# Nanobody variants against ribosomal protein L7Ae/L30e/S12e/Gadd45

The target is ribosomal protein L7Ae/L30e/S12e/Gadd45 from Thermoanaerobacteraceae.

Target sequence: MNKFYSMLGLCRKAGKLLAGSLGVEKGVVSLKVCLVIISTDASDNTKKKFINLCNSKSIPYLIVGNKEDIGKSIGKGDTAVIGITDVNLSNKLIIEAEEVLTNGGE

Starting nanobody, with each chain numbered sequentially: EVQLVESGGGLVQPGGSLTLSCAASGFIDDNYRLAWYRQAPGKKRELVAAILGTDFIAYMDSVKGRFTISRDNAKNSVYLQMNSLRAEDTAVYYCARRNLTLSKIDSWGQGTLVTVSS

This is the structural model for those sequences.
Amino acid sequence: MNKFYSMLGLCRKAGKLLAGSLGVEKGVVSLKVCLVIISTDASDNTKKKFINLCNSKSIPYLIVGNKEDIGKSIGKGDTAVIGITDVNLSNKLIIEAEEVLTNGGE
Amino acid sequence: EVQLVESGGGLVQPGGSLTLSCAASGFIDDNYRLAWYRQAPGKKRELVAAILGTDFIAYMDSVKGRFTISRDNAKNSVYLQMNSLRAEDTAVYYCARRNLTLSKIDSWGQGTLVTVSS
């Protein structure tokens, strides 16, 4: 998980990250977002909203991390939803998330 | 319950090609992601390639440009075309299915061995 959160910080620093439900929703609708990240502790309504939105726009999503640690990684408070706007950074985040979710971080 | 069966592994020379297949025994809808993992002796299992949603494909850096993942929804199958094979690609290759809403792999195949050797 530490590497995943560090990569989120890099995405924010590079200007390639949208945070929060409103900003991410707008980014998905306008097709700026390549990947949506939803925290595991997001509300069921938030999860359903963004899963449905991503499916309707054929945009991939991950359910990973928690609101507190995501927020810390990008210098914000608790953050339930993030959008990544760069294809290459999205690829790297997907690979890291899948490894963590599969191997339990070792 | 879904069963995943890999096939297509074998012995191949460096620079060669193989196509791996994974057949699923049940329906694969938008709530699931299919992926290829591999595990070499003495190493942890690592993600090789995944199809996310309908159009997004992710590859590990070392296989980009050499491997291609694809799927055939009519056959409930996913494929991995492996080109320009190298000795370091030697591993057991596994097909896996992740339930996206639960963030959990709920099915693994038994694996197919790929050996890249002179």

All structures and binding changes described here are computational predictions, not experimental observations.

## The CDR2 and CDR3 loops

Round 1 swaps Ile57Thr in the binder's CDR2 and is predicted to boost binding. Either side chain only grazes target Asn91, so the contacts do not explain the gain. A smaller, more polar residue may simply suit the rim of the interface. Thr57 is carried forward in the current lead.

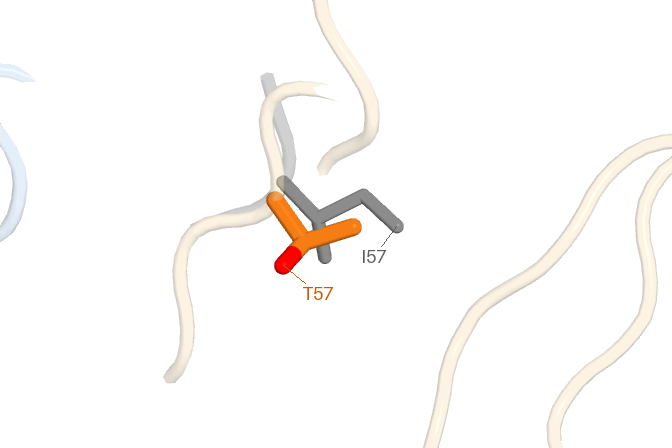
Ile57Thr, with no target residue near enough to draw; close-ups show old side chains in gray, new ones in orange and target residues in blue. The close-ups each come from a single predicted structure, whose polar contacts are dashed; the text counts only contacts that most of the models share.

Round 2, Thr101Ile in CDR3, is disfavored by the calculation. Threonine brushes target Ile63, and isoleucine adds only a light touch on target Ile51. Elsewhere, binder Phe56 gains packing against target Ser90 and Asn91, but binder Arg33 loses its salt bridge to target Glu98, which may outweigh those gains. Thr101 stays.

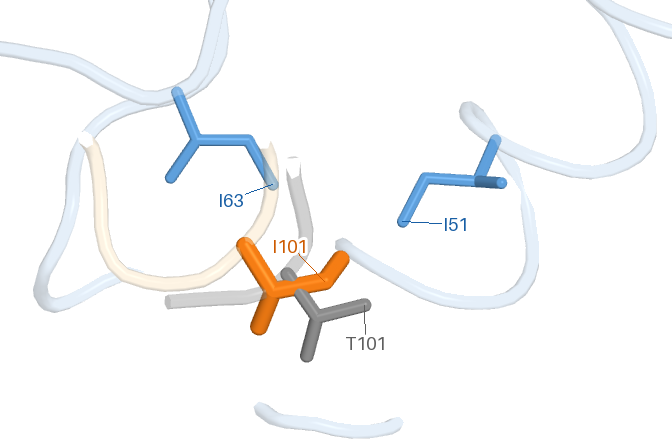
Thr101Ile beside target Ile51 and Ile63.

Round 3 combines Phe56Ser with Thr101Ile and is predicted to diminish binding greatly. In the current lead, the Phe56 ring rests on target Pro60 and Ile94; the variant cannot be placed reliably on the target. Serine is probably too small and polar to cover this hydrophobic patch, though Thr101Ile is also unfavorable alone. Both swaps are dropped.

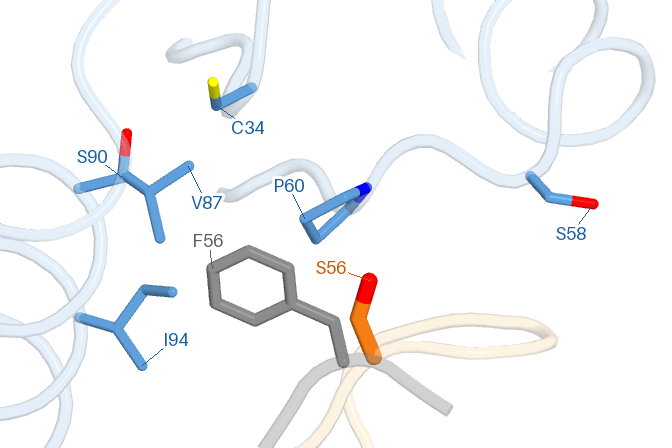
Phe56Ser with target residues including Pro60, Val87, Ser90 and Ile94.

Round 4 makes Ala58Ser, which the calculation strongly disfavors. The alanine methyl nestles against target Asn91, Ile94 and Ile95, whereas serine yields no trustworthy binding pose. Burying a hydroxyl without a hydrogen-bond partner is costly, a plausible problem in this largely nonpolar spot. Ala58 stays.

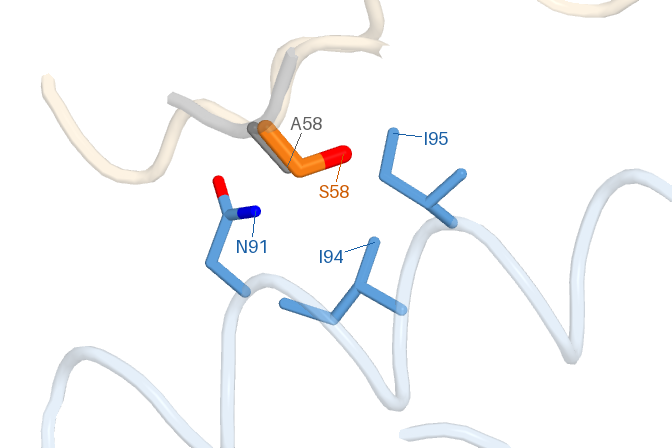
Ala58Ser laid onto the earlier pose, with target Asn91, Ile94 and Ile95.

Round 5 pairs Leu52Trp with Thr54Gly and is favored by the calculation. Tryptophan keeps leucine's contacts with target Pro60 and Ile94 and also reaches Leu62, while glycine gives up threonine's hydrogen bond to target Ser58. Binder Asn31 gains hydrogen bonds to target Asn55 and Tyr61, and binder Thr101 settles against target Ile51, although binder Ala58 loses its packing on target Ile95. The loops may seat better overall, but neither swap can be credited alone. Both enter the current lead.

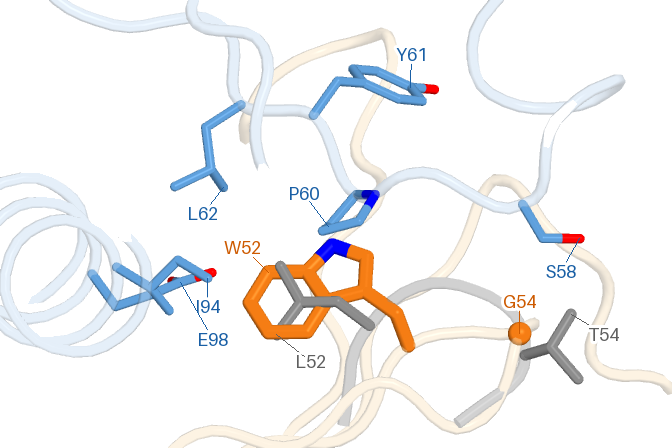
Leu52Trp and Thr54Gly with target residues including Ser58, Pro60, Leu62 and Ile94.

## Around target Glu98 and Tyr61

Round 6, Arg33Glu in CDR1 with Thr101Ile, is predicted to diminish binding. Arginine's salt bridge to target Glu98 gives way to two neighboring negative charges. The pose shifts, and Ile101 trades target Ile51 for Asp44, Lys47 and Lys48, making a backbone hydrogen bond to Lys47. Binder Asn31 loses its hydrogen bonds. Since Thr101Ile is disfavored alone in round 2, the loss cannot be pinned on Glu33. The pair is set aside.

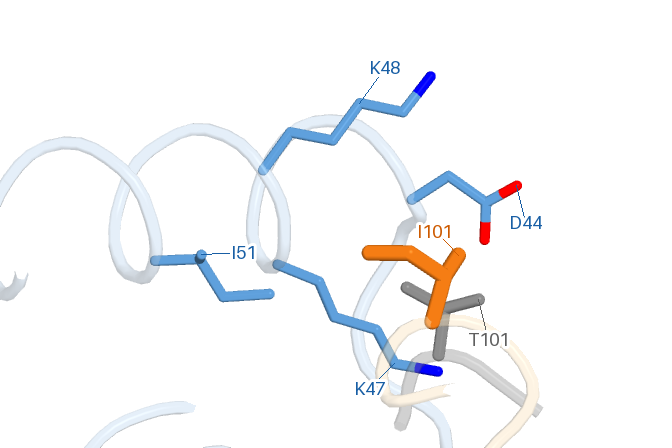
Thr101Ile, with the old binder laid onto the new pose, near target Asp44, Lys47, Lys48 and Ile51.

Round 7 tries Arg33Lys, and the calculation disfavors it. Lysine preserves both the packing and the salt bridge with target Glu98, yet the pose moves. Binder Phe56 gains contact with target Ser58, Ile59 and Tyr61, while binder Asn31 loses its hydrogen bonds and Trp52 leaves target Leu62. Conserving a charge need not conserve the surrounding interface. The current lead stands.

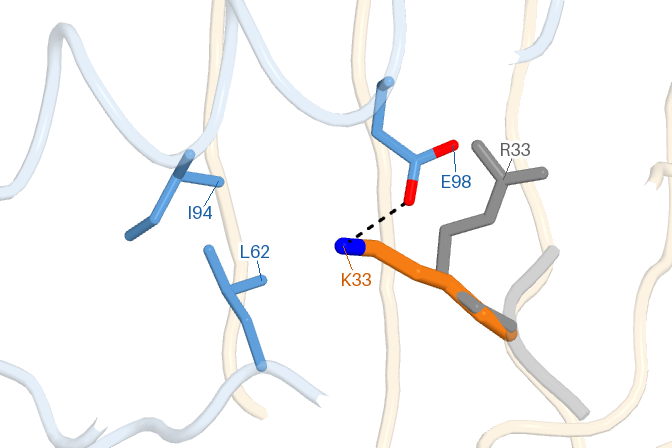
Arg33Lys, with the old binder laid onto the new pose, near target Leu62, Ile94 and Glu98.

In round 8, Leu100Tyr in CDR3 is predicted to diminish binding sharply. Leucine lies against target Tyr61, and tyrosine extends that contact to Ile63. However, the binder's Asn31 hydrogen bonds disappear, as does the packing of its Trp52 on target Leu62. The larger ring may win local contact at its neighbors' expense. Leu100 stays.

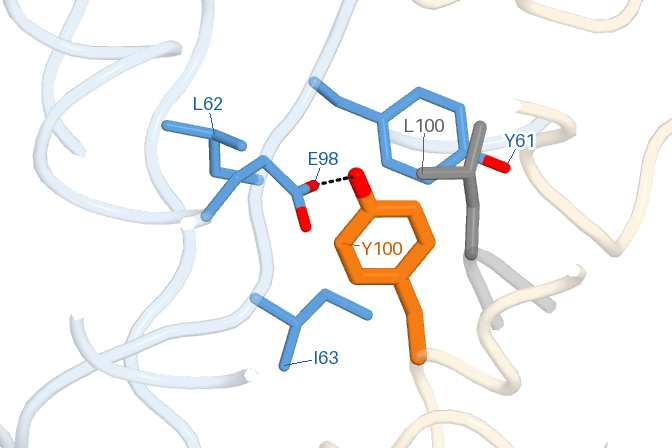
Leu100Tyr with target Tyr61, Leu62, Ile63 and Glu98.

Round 9 combines Arg33Glu with Trp52Leu and is predicted to boost binding greatly. Leucine covers target Pro60, Leu62 and Ile94, just as tryptophan does, while Glu33 replaces the salt bridge with a like charge near target Glu98. Binder Tyr37 takes over packing on Glu98 from binder Arg98, both lose hydrogen bonds to target Thr102, and binder Phe56 gains target Ser90. These contacts do not readily explain so large a gain, and neither swap is isolated. Both pass into the current lead.

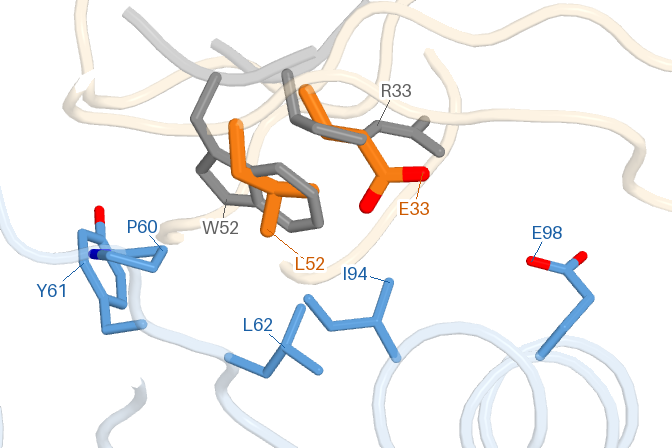
Trp52Leu and Arg33Glu with target Pro60, Tyr61, Leu62, Ile94 and Glu98.

## CDR2 beside target Ser58, Pro60 and Asn91

Round 10, Gly53Trp with Ser103Gln, is heavily disfavored by the calculation. Gly53 skims target Ser58, Ile59 and Pro60, and Ser103 hydrogen-bonds to the backbone of target Ile63. No dependable pose emerges for the variant. Tryptophan may crowd the target loop, or glutamine may be too long for the backbone bond. Neither is kept.

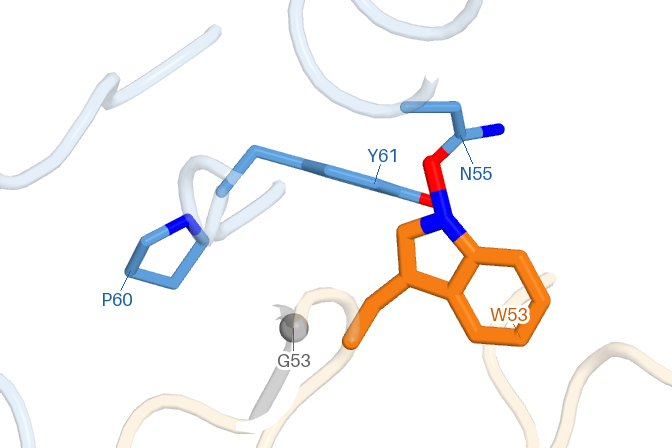
Gly53Trp with target Asn55, Pro60 and Tyr61.

Round 11 makes Gly54Tyr, which is predicted to diminish binding. Glycine lightly touches target Ser58, but tyrosine finds no lasting partner, and contacts reshuffle around target Glu98. Glycine allows backbone angles that other residues resist, so the swap may sacrifice a useful loop shape for little return. Gly54 stays.

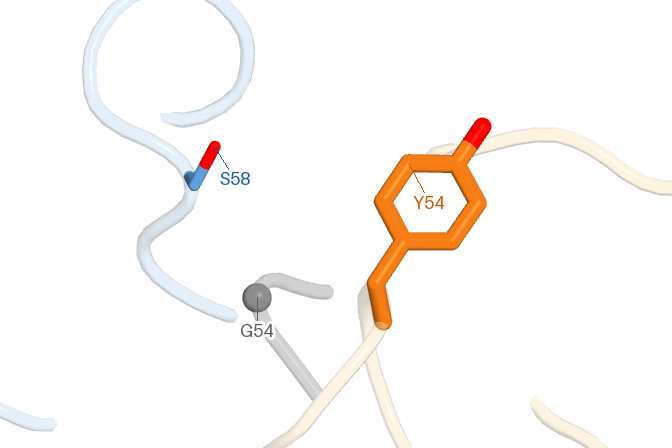
Gly54Tyr beside target Ser58.

Round 12 swaps Phe56Leu, and the calculation strongly disfavors it. Phenylalanine spans target Pro60, Val87, Ser90 and Ile94; leucine picks up Leu35 but lets go of Val87 and Ser90. Also lost are the backbone hydrogen bond from binder Tyr59 to target Asn91 and the salt bridge from binder Asp61 to target Lys92. The patch seems to need a broad, flat ring as well as hydrophobicity. Phe56 stays.

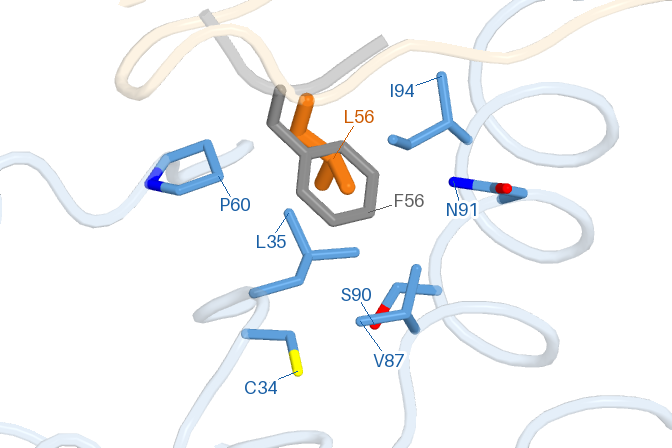
Phe56Leu with target residues including Leu35, Pro60, Val87, Ser90 and Ile94.

In round 13, Tyr59His is predicted to leave binding essentially unchanged. Both residues hydrogen-bond to target Asn91 through their own backbone, which probably explains why the side chain matters little. The current lead keeps Tyr59.

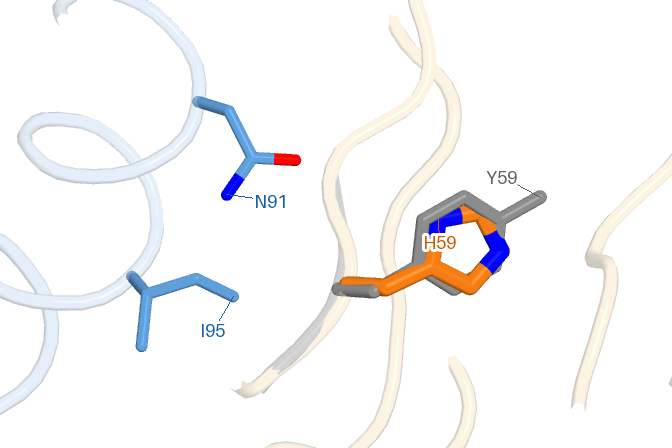
Tyr59His with target Asn91 and Ile95.

Round 14 joins Gly54Ala with Thr57Asn and is predicted to diminish binding steeply. Before and after, position 54 only grazes target Ser58 and position 57 only grazes target Asn91. Farther off, binder Asn31 loses its hydrogen bonds, and binder Tyr37 exchanges packing on target Glu98 for a bond to Thr102. An altered CDR2 shape could be responsible, through either swap. Both are dropped.

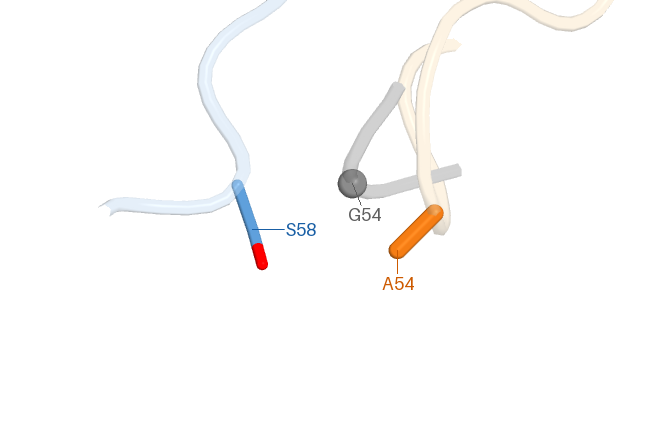
Gly54Ala beside target Ser58.

Round 15, Gly53Tyr, is strongly disfavored by the calculation. Where glycine merely skims the surface, tyrosine presses against target Asn55 and Ser58 and hydrogen-bonds to the Asn55 backbone. Meanwhile, binder Asn31 loses its bonds to target Asn55 and Tyr61, suggesting that the ring displaces a better arrangement. Gly53 stays.

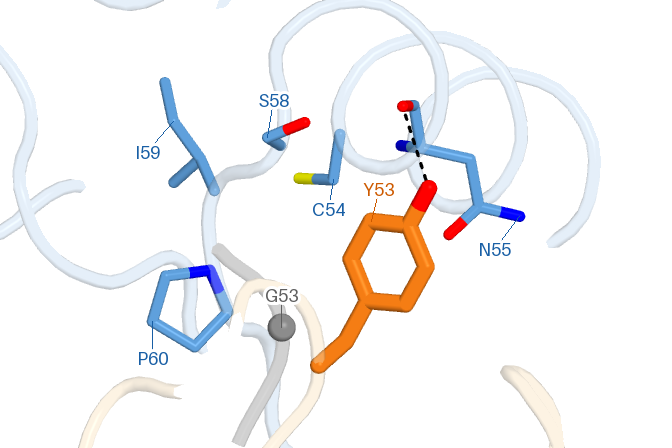
Gly53Tyr with target Cys54, Asn55, Ser58, Ile59 and Pro60.

## The interface center and its rim

Round 16 pairs Leu52Phe with Leu100Tyr and is predicted to diminish binding greatly. Neither ring adds a partner: position 52 still meets target Pro60, Leu62 and Ile94, and position 100 still meets target Tyr61. Binder Asn31 loses its bond to Tyr61, and binder Phe56 leaves target Val87. Given round 8, Leu100Tyr could account for the drop, leaving the effect of Phe52 uncertain. Both leucines stay.

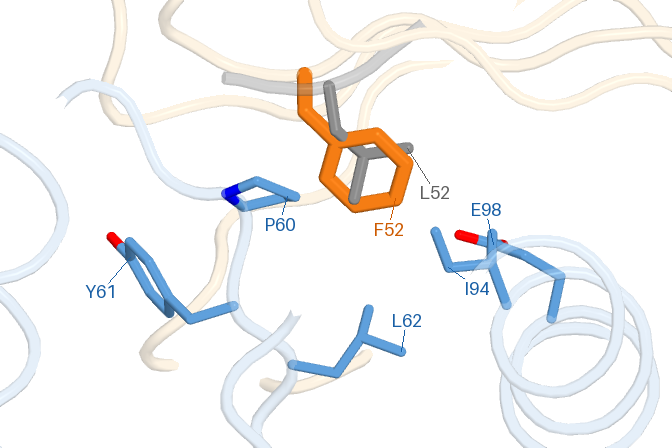
Leu52Phe with target Pro60, Tyr61, Leu62, Ile94 and Glu98.

Round 17 makes Asp30Asn and Ile105Asp, a pair the calculation heavily disfavors. Position 30 only brushes target Asn55 and Tyr61, losing a faint touch on Ser58, and position 105 has no stable partner either way. Yet binder Asp61 loses its salt bridge to target Lys92, and binder Ser103 its bond to target Ile63. Local contacts do not explain this, so the effect may be indirect. Neither swap is kept.

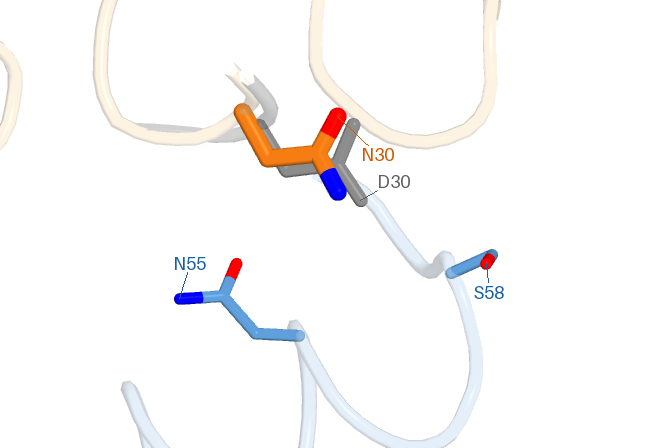
Asp30Asn with target Asn55 and Ser58.

In round 18, Glu33Asn with Ala50Val is predicted to diminish binding sharply. Asn33 replaces the like-charge pairing with a hydrogen bond to target Glu98, and Val50 leans on Glu98 where alanine has no steady contact. But binder Tyr37 loses its own hydrogen bond to Glu98, and the binder's Asn31 bonds vanish. The new contacts may disturb a better network. Both swaps are dropped.

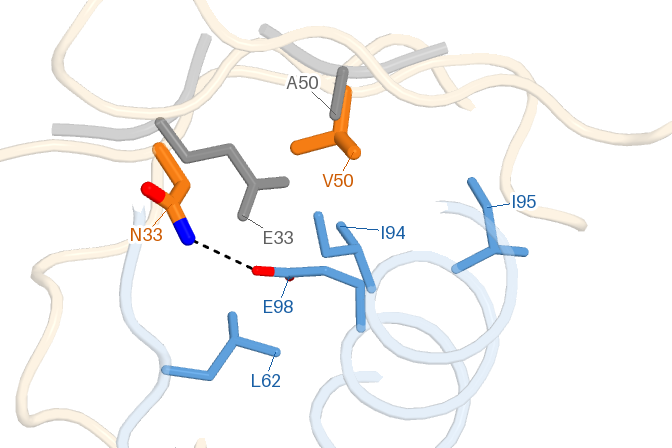
Glu33Asn and Ala50Val with target Leu62, Ile94, Ile95 and Glu98.

## The whole interface

The best design overall comes from round 9 and is strongly favored over the start by the calculation. It carries Arg33Glu, Thr54Gly and Ile57Thr, with position 52 back at leucine.

Final nanobody: EVQLVESGGGLVQPGGSLTLSCAASGFIDDNYELAWYRQAPGKKRELVAAILGGDFTAYMDSVKGRFTISRDNAKNSVYLQMNSLRAEDTAVYYCARRNLTLSKIDSWGQGTLVTVSS

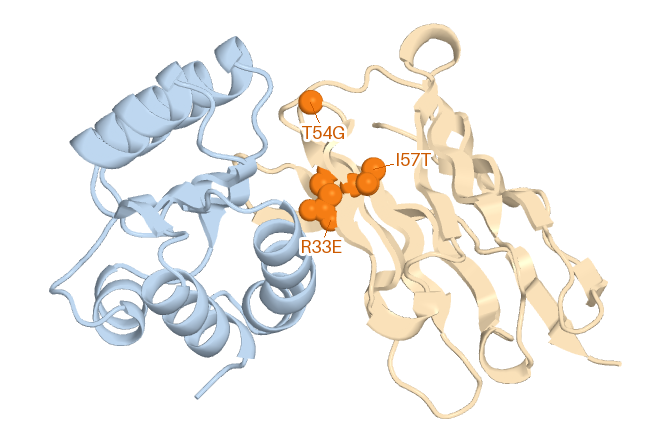
The final complex, with the target pale blue, the binder pale orange and side chains that differ from the start as orange spheres.

The predictions favor a closely fitted hydrophobic cover over target Pro60, Leu62, Val87, Ile94 and Ile95. The binder supplies it with an aromatic ring at 56, a small nonpolar alanine at 58 and leucines at 47 and 52. Beside it, binder Leu100 and Thr101 rest on target Tyr61 and Ile51.

Polar contacts surround this core. Binder Asn31 bonds to target Asn55 and Tyr61, links that many disfavored variants lose. Binder Tyr37 and Arg98 hold target Glu98, binder Asp61 pairs with target Lys92, binder Ser103 bonds to the target's Ile63 backbone, and the backbone at binder position 59 reaches target Asn91. Glu33 is favored in combination with Leu52 despite the nearby like charge, so charge matching alone is a poor guide there.

The predictions also favor glycine at binder positions 53 and 54 and threonine at 57. They argue against bulky rings at 53, 54 or 100, a smaller side chain at 56, a hydroxyl at 58 and isoleucine at 101.